Our target is a glutathione S-transferase domain protein from Actinomycetes: MEKIWHIADDADLAVARETGMYRMSTRGVTLESAGFVHCSYDHQVEDVAKALFAEDSDGLVVLVLDPDVLRSCGLTIRDEAESSSAGGEVYPHVYGPIPMDAVVAVRPAGFVDGEFVVGPPA

We start from this 64-residue minibinder: QPAQAIIYQFLKKVLGEPVDLFALLKNPKYGRKLRKAAKEGDFEELERLGKETLEEIRKEREKQ

Co-folded model of the target and the binder:
């Protein structure tokens, strides 16, 4: 089963560890406001990082999510095209708060020489 | 506040509907300009750029 990746703010992860549930769509945009958590597959993560985090890359981690656990908790995962994407590339959107039990790894991440680098699990 | 949070919250308010933040920021013509306008607090420019970006996205879709 292919894992789903999410680039998260370290601070948002800290809140999620205390509450048990991760509730951000992306940095600065809540799940409540957007309606879903914006995720990617591993081959897409660099494009998401460059678009959303290249100018402010401090405090980033990657949450590696188990889609089987997510679905077992009643969450809908939809592969949806971004409206502006030429060719209609789809990205996984998770429609609901992510329980920390679905996070199978937390990996440090950041930019090195303009490339997004994801380190080994902490 | 991160620039992307400013962009999202402002344009959602102005347009009255959710906006596709990733589509806006990934756009090679407008993405950096949107961030700049947000960081400078130039909300008139941010509104103009946001509307132009969304119109370009709409036109690209129609060509397919």
């Amino acid at each position: 089963m292919e894992k789903i990746w999410h680039i998260a703010d370290d601070a948002d992860l800290a809140v999620a560890r205390e509450t048990g549930m991760y509730r951000m769509s992306t940095r600065g945009v809540t799940l409540e406001s957007a309606g879903f958590v914006h995720c990617s597959y591993d081959h897409q993560v660099e494009d998401v990082a460059k678009a959303l985090f290249a100018e402010d890359s401090d405090g980033l981690v990657v949450l590696v999510l188990d889609p089987d656990v997510l679905r077992s908790c009643g969450l809908t995962i939809r592969d949806e095209a971004e409206s502006s994407s030429a060719g209609g590339e789809v990205y996984p959107h998770v429609y609901g708060p992510i329980p920390m039990d679905a996070v199978v790894a937390v990996r440090p991440a950041g930019f090195v020489d303009g490339e997004f680098v994801v380190g080994p699990p902490a | 506040q991160p620039a992307q949070a400013i962009i999202y919250q402002f344009l959602k308010k102005v347009l009255g509907e959710p906006v596709d933040l990733f589509a806006l920021l990934k756009n090679p013509k407008y993405g950096r300009k949107l961030r700049k306008a947000a960081k400078e607090g130039d909300f008139e420019e941010l509104e103009r750029l946001g509307k132009e970006t969304l119109e370009e996205i709409r036109k690209e879709r129609e060509k397919q």

Every structure and outcome we discuss is a computed prediction, with no experiment to confirm it.

## Mutant 1

Against the target, P2S, A5G and F22Y together make for a far better predicted binder, which becomes our reference, the best design so far. The starting design has no reliable placement. Now binder Tyr22 nestles among target His38, Val48, Ala51, Leu52 and Glu82 and hydrogen-bonds to target Tyr91, while binder Ser2 and Gly5 only graze the surface. The tyrosine may be an anchor, but we cannot separate the three substitutions.

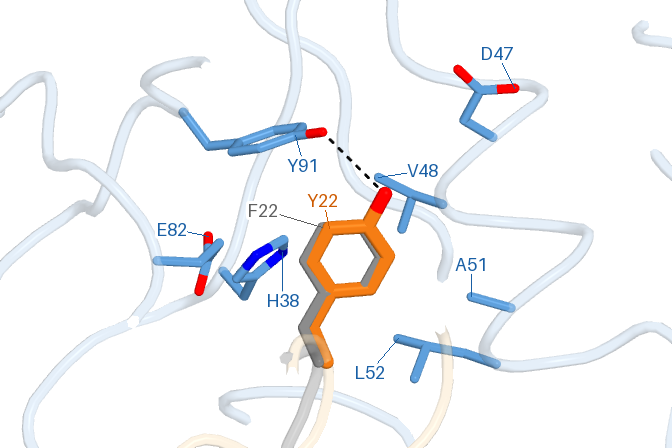
F22Y, with the old side chain gray, the new one orange, and target His38, Asp47, Val48, Ala51, Leu52, Glu82 and Tyr91 blue. Only one of the repeated predictions is pictured each time, with dashes for its possible hydrogen bonds; some don't hold up in repeat predictions, and the text doesn't count them.

## Mutant 2

The K13E variant gains predicted affinity and becomes the reference. Neither lysine nor glutamate at this helix 1 position keeps contact with the target, so the contacts do not explain why reversing the charge helps.

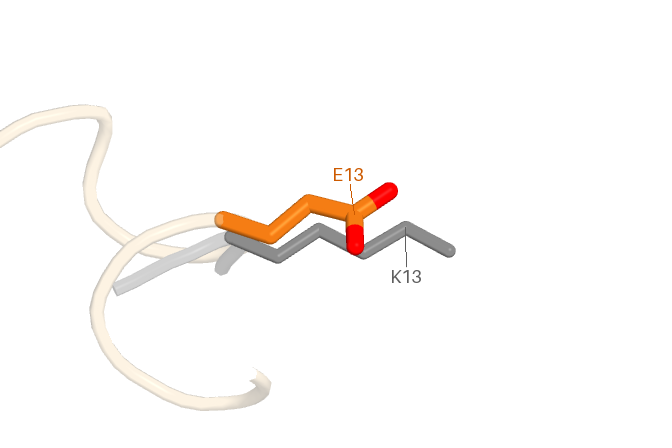
K13E, with no target residue near enough to draw.

## Mutant 3

Introducing Y8F sharply lowers predicted affinity, so we keep tyrosine. The ring, on helix 1, still lies against target Val29, Ser33 and Ala34, but without its hydroxyl it cannot hydrogen-bond to the Ser33 backbone. Binder Tyr22 also loses target Ala51 and Tyr91, so the cost may extend beyond one bond.

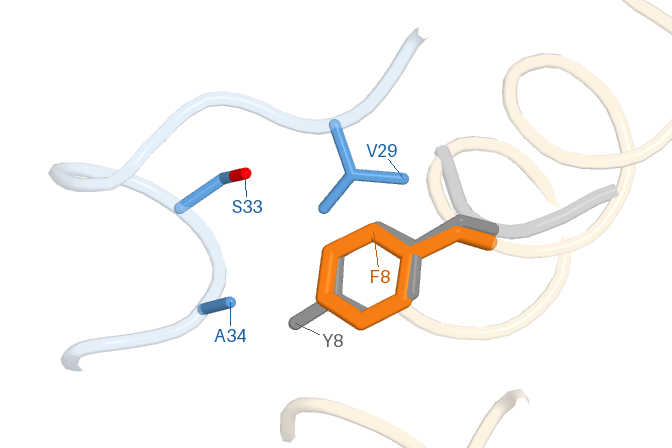
Y8F beside target Val29, Ser33 and Ala34.

## Mutant 4

Q4Y with Y8R makes for a far worse predicted binder, with no dependable pose. In the reference, which stays, binder Gln4 hydrogen-bonds to target Thr26 and the Arg27 backbone. A bulky ring may not fit there, and arginine may be a poor replacement for the flat face of binder Tyr8.

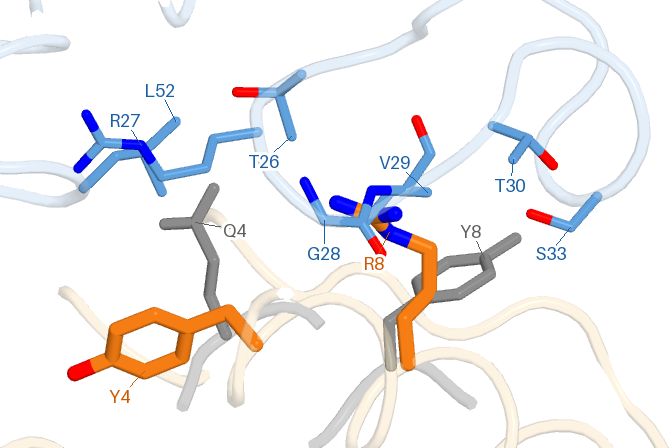
Q4Y and Y8R laid onto the earlier pose, near target Thr26, Arg27, Val29 and Ser33.

## Mutant 5

The variant with A3W and Y8F loses predicted affinity and is set aside. On helix 1, Trp3 reaches target Leu52, where alanine had no lasting contact. That added nonpolar contact apparently fails to offset the hydrogen bonds lost from binder positions 4, 8 and 22 to target Arg27, Ser33 and Tyr91, respectively.

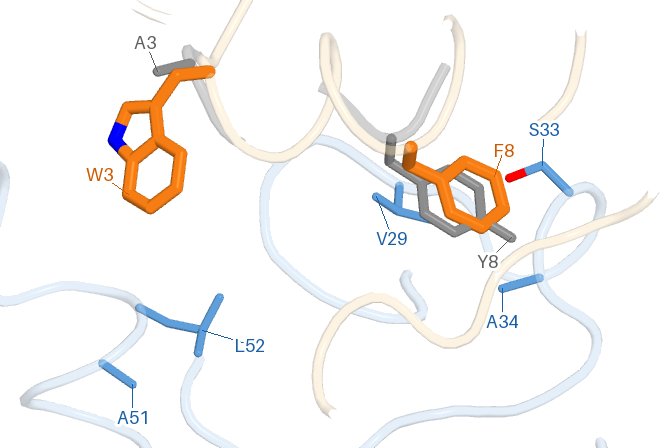
Y8F and A3W with target Val29, Ser33, Ala34, Ala51 and Leu52.

## Mutant 6

Introducing K12Q, L25I and I57F greatly lowers predicted affinity and leaves the placement uncertain. In the reference, binder Lys12 hydrogen-bonds to the target Ser33 backbone, Leu25 on helix 2 meets target Leu52, and Ile57 on helix 4 meets target Ser84. Altered reach or shape could disturb any of these, and we keep none of the substitutions.

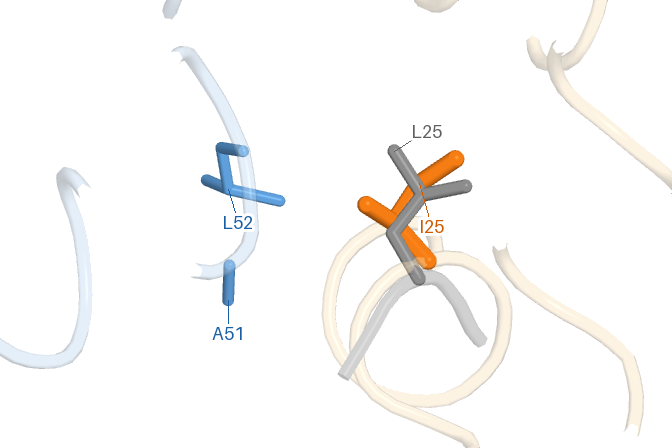
L25I beside target Ala51 and Leu52.

## Mutant 7

Q4I with Y8V makes for a much poorer predicted binder that finds no clear pose, so the reference stands. Isoleucine cannot supply the side-chain hydrogen bonds of binder Gln4, and valine lacks the reach of binder Tyr8. Both also branch near the backbone, which may strain helix 1.

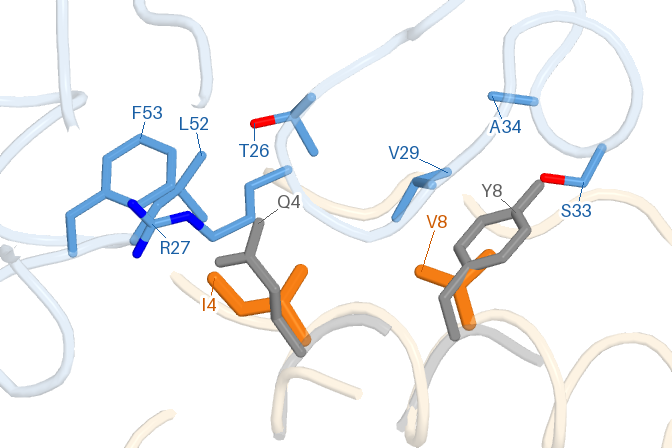
Q4I and Y8V near target Thr26, Arg27, Val29, Ser33 and Ala34.

## Mutant 8

The variant with G5A, Y22F and L25F loses much of its predicted affinity, cannot be placed reliably, and is dropped. It adds a methyl where binder Gly5 skims target Arg27 to Val29, removes the hydroxyl bonded to target Tyr91, and puts a larger residue against target Leu52. Crowding, the missing bond, or both could be responsible.

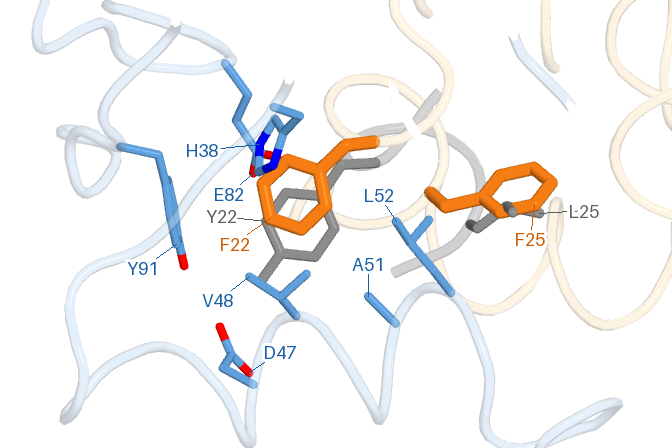
Y22F and L25F with target His38, Val48, Ala51, Leu52, Glu82 and Tyr91.

## Mutant 9

Introducing A3W alone steeply lowers predicted affinity, so alanine stays. The indole hydrogen-bonds to target Asp56, but binder Arg32 loses its salt bridge to target Glu55, and binder Gln4 and Arg35 lose bonds to the target backbone at Arg27 and Ala51. Here, new contacts seem to come at the expense of existing ones.

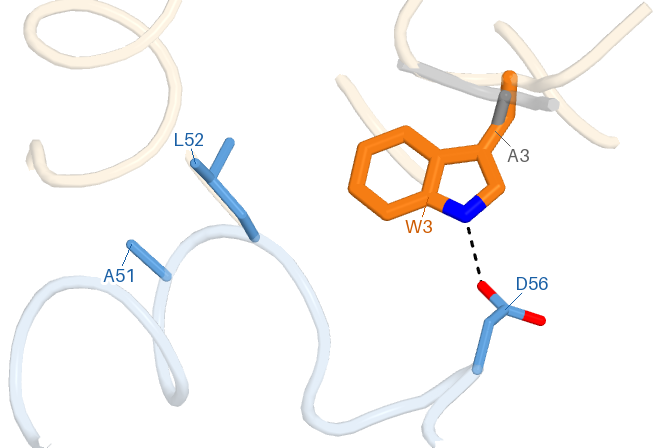
A3W near target Ala51, Leu52 and Asp56.

## Mutant 10

Q9N with K12L makes for a better predicted binder, and both join the reference. These helix 1 residues only brush the target around Ser33, and the lysine's hydrogen bond is gone. Meanwhile, binder Tyr22 switches its hydrogen bond from target Tyr91 to Thr26, and binder Lys26 gains contact with target Leu52. The benefit may therefore be an indirect resettling of the interface.

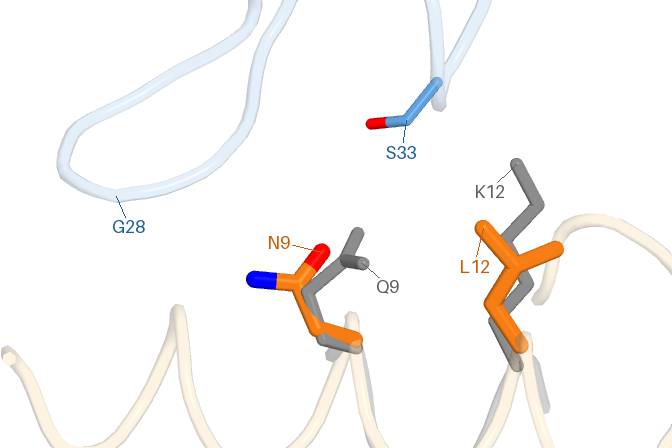
Q9N and K12L beside target Gly28 and Ser33.

## Mutant 11

The variant with Q4R, Y8D and L12P suffers a large loss of predicted affinity, has no trustworthy pose, and is discarded. It replaces the amide bonded to target Thr26 and Arg27 and trades the ring on target Val29 for a short acid. Proline may also disrupt helix 1 itself.

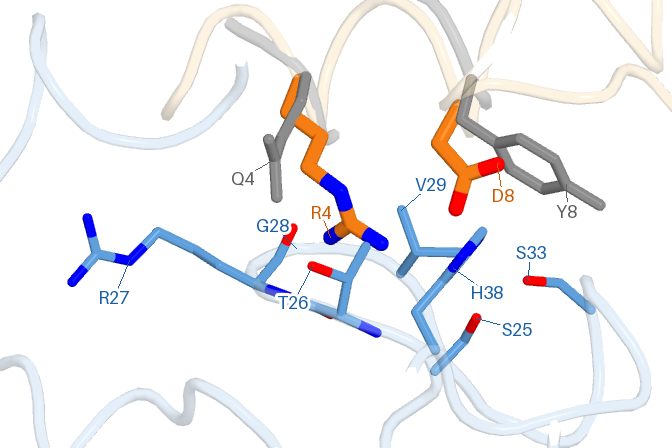
Q4R and Y8D laid onto the earlier pose, near target Thr26, Arg27, Val29 and Ser33.

## Mutant 12

Introducing K39H, E60Y and R61M strongly lowers predicted affinity, and the reference holds. On helix 3, the mostly neutral histidine loses lysine's salt bridge to target Glu55. On helix 4, Met61 touches target Ser83 without arginine's hydrogen bond, while position 60 stays peripheral. The lost polar links are plausible causes.

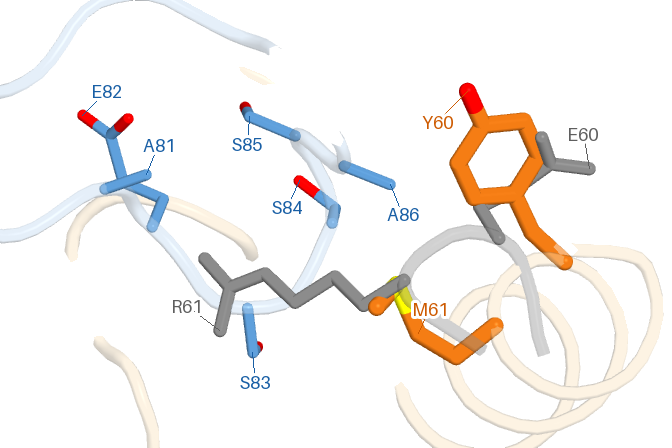
R61M and E60Y along target Ala81 to Ala86.

## Mutant 13

A23L with K63I makes for a far weaker predicted binder with no settled pose, so we keep neither. Ala23 on helix 2 skims the target loop from Glu82 to Ser84, where leucine may lack room. Binder Lys63 has no persistent contact, so any effect there is probably indirect.

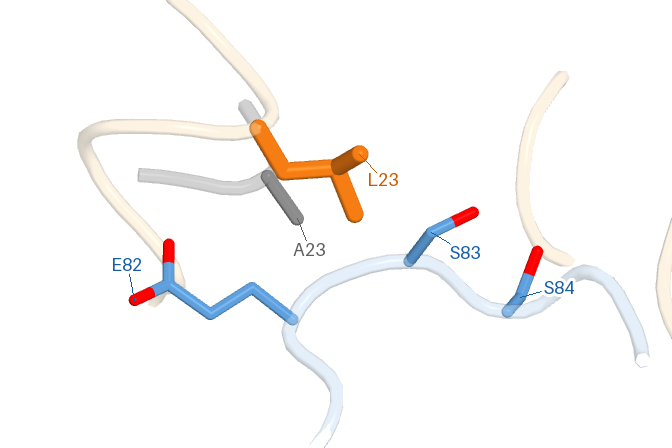
A23L beside target Glu82, Ser83 and Ser84.

## Mutant 14

The variant with L25E and R61A loses a great deal of predicted affinity, along with any reliable placement, and is dropped. Glutamate brings a charge to nonpolar target Leu52, and alanine cannot reproduce arginine's bond to the target Ser83 backbone. Either could be costly.

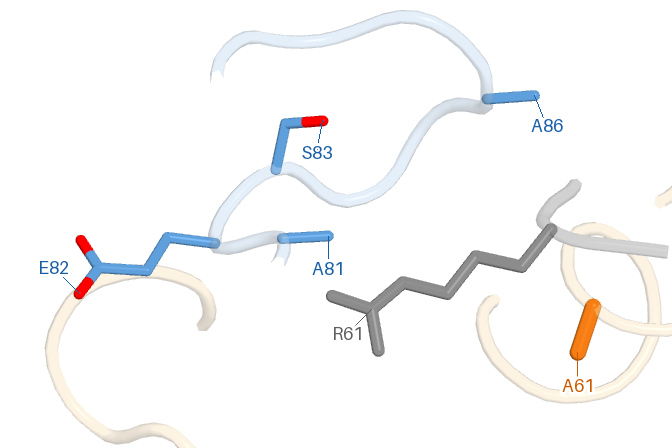
R61A laid onto the earlier pose, near target Ala81, Glu82, Ser83 and Ala86.

## Mutant 15

Introducing Y22F and K26S greatly lowers predicted affinity, leaving the reference unchanged. Binder Phe22 still makes broad contact but cannot hydrogen-bond to target Thr26. Serine gives up lysine's salt bridge to target Glu82, which now lies near binder Asp20. Helix 2 thus seems to exchange two attractions for a repulsion.

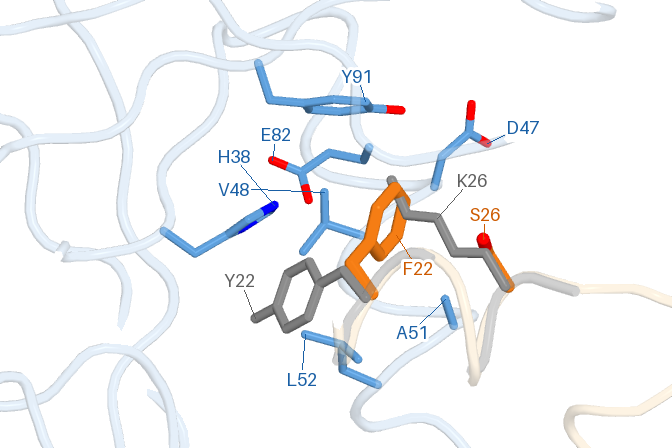
Y22F and K26S with target His38, Val48, Ala51, Leu52, Glu82 and Tyr91.

## Mutant 16

A3W with Y8F, tried on the present reference, makes for a better predicted binder, and we keep both. Binder Trp3 hydrogen-bonds to target Asp56, and binder Phe8 retains the ring contacts with target Val29, Ser33 and Ala34. Binder Gln4 moves its hydrogen bonding from target Thr26 and Arg27 to the Leu52 backbone.

Notice that this same pair loses in mutant 5. The two backgrounds differ only by Q9N and K12L, which suggests that neighbors along helix 1 determine what the pair is worth.

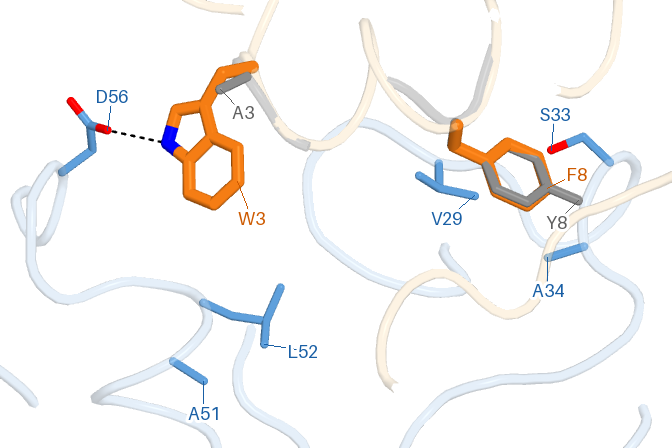
Y8F and A3W with target Val29, Ser33, Ala34, Leu52 and Asp56.

## Mutant 17

The R35F variant loses much of its predicted affinity, so arginine stays on helix 3. The ring touches target Leu52 and Glu55 but cannot form arginine's salt bridge to Glu55, and binder Trp3 loses its bond to target Asp56. This acidic patch appears to favor charge over extra nonpolar contact.

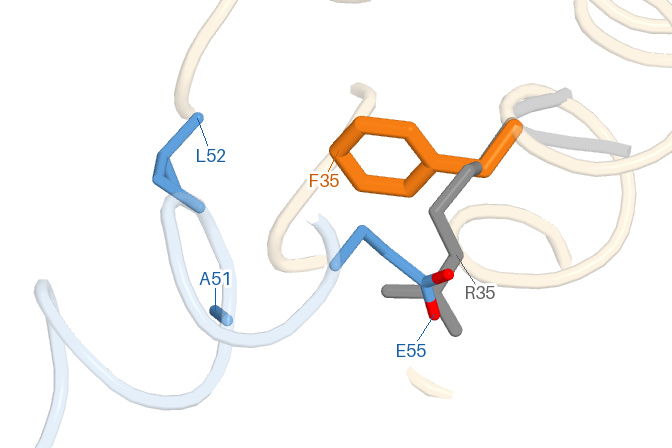
R35F near target Ala51, Leu52 and Glu55.

## Mutant 18

Introducing K39L and E60R sharply lowers predicted affinity, and we keep neither. Leucine abandons the salt bridges to target Glu55 and Asp56, while binder Arg60 hardly reaches target Ser84. Binder Lys26 also parts from target Glu82. Positive charge probably needs to sit where it has a partner.

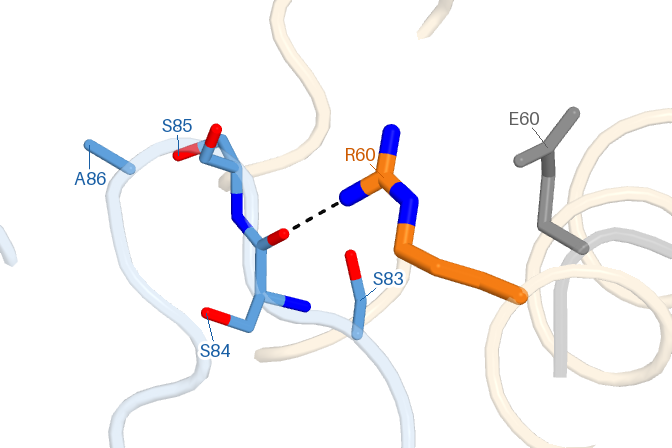
E60R along target Ser83 to Ala86.

## Mutant 19

L25Y makes for a far worse predicted binder with no well-defined pose, so leucine stays. Binder Leu25 rests against target Leu52, and a larger, partly polar ring probably fits badly there. The losses with isoleucine, phenylalanine and glutamate agree with a snug fit, although those come with other substitutions.

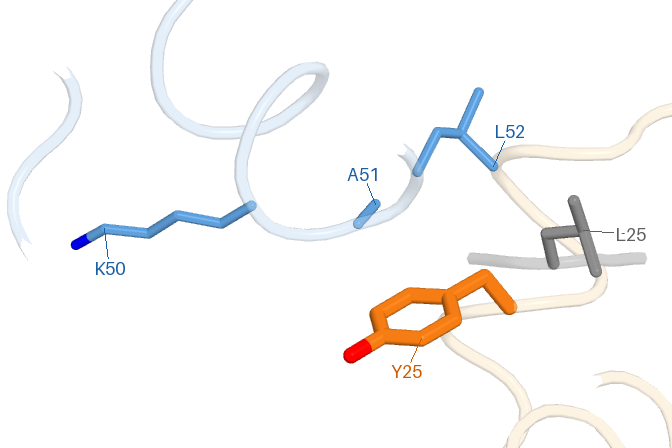
L25Y beside target Lys50, Ala51 and Leu52.

## What this target wants

Our best design is mutant 16, predicted to bind far better than the start. It carries P2S, A3W, A5G, Y8F, Q9N, K12L, K13E and F22Y.

Its sequence is: QSWQGIIFNFLLEVLGEPVDLYALLKNPKYGRKLRKAAKEGDFEELERLGKETLEEIRKEREKQ

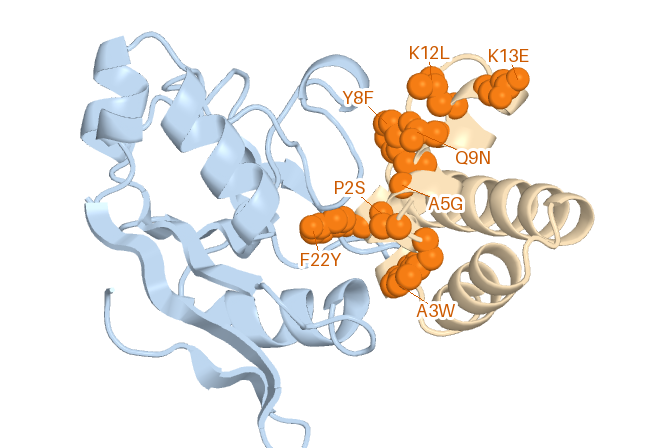
The final complex, with the target pale blue, the binder pale orange, and side chains that differ from the start as orange spheres.

The predictions favor a center built on binder helix 2: tyrosine at 22, combining ring contacts with a hydrogen bond to target Thr26, leucine at 25 against target Leu52, and lysine at 26 paired with target Glu82. On helix 1, they favor glutamine at 4 and an aromatic ring at 8 over target Val29, Ser33 and Ala34. Binder Trp3 and Phe8 help as a pair only with Asn9 and Leu12 present.

Around that center, they favor positive residues at binder positions 35 and 39 facing target Glu55 and Asp56, and probably a hydrogen-bond donor at 61 for the target Ser83 backbone. They disfavor removing those charges or reshaping binder Leu25 and, less certainly, adding bulk at binder positions 5 and 23, where target loops pass close by.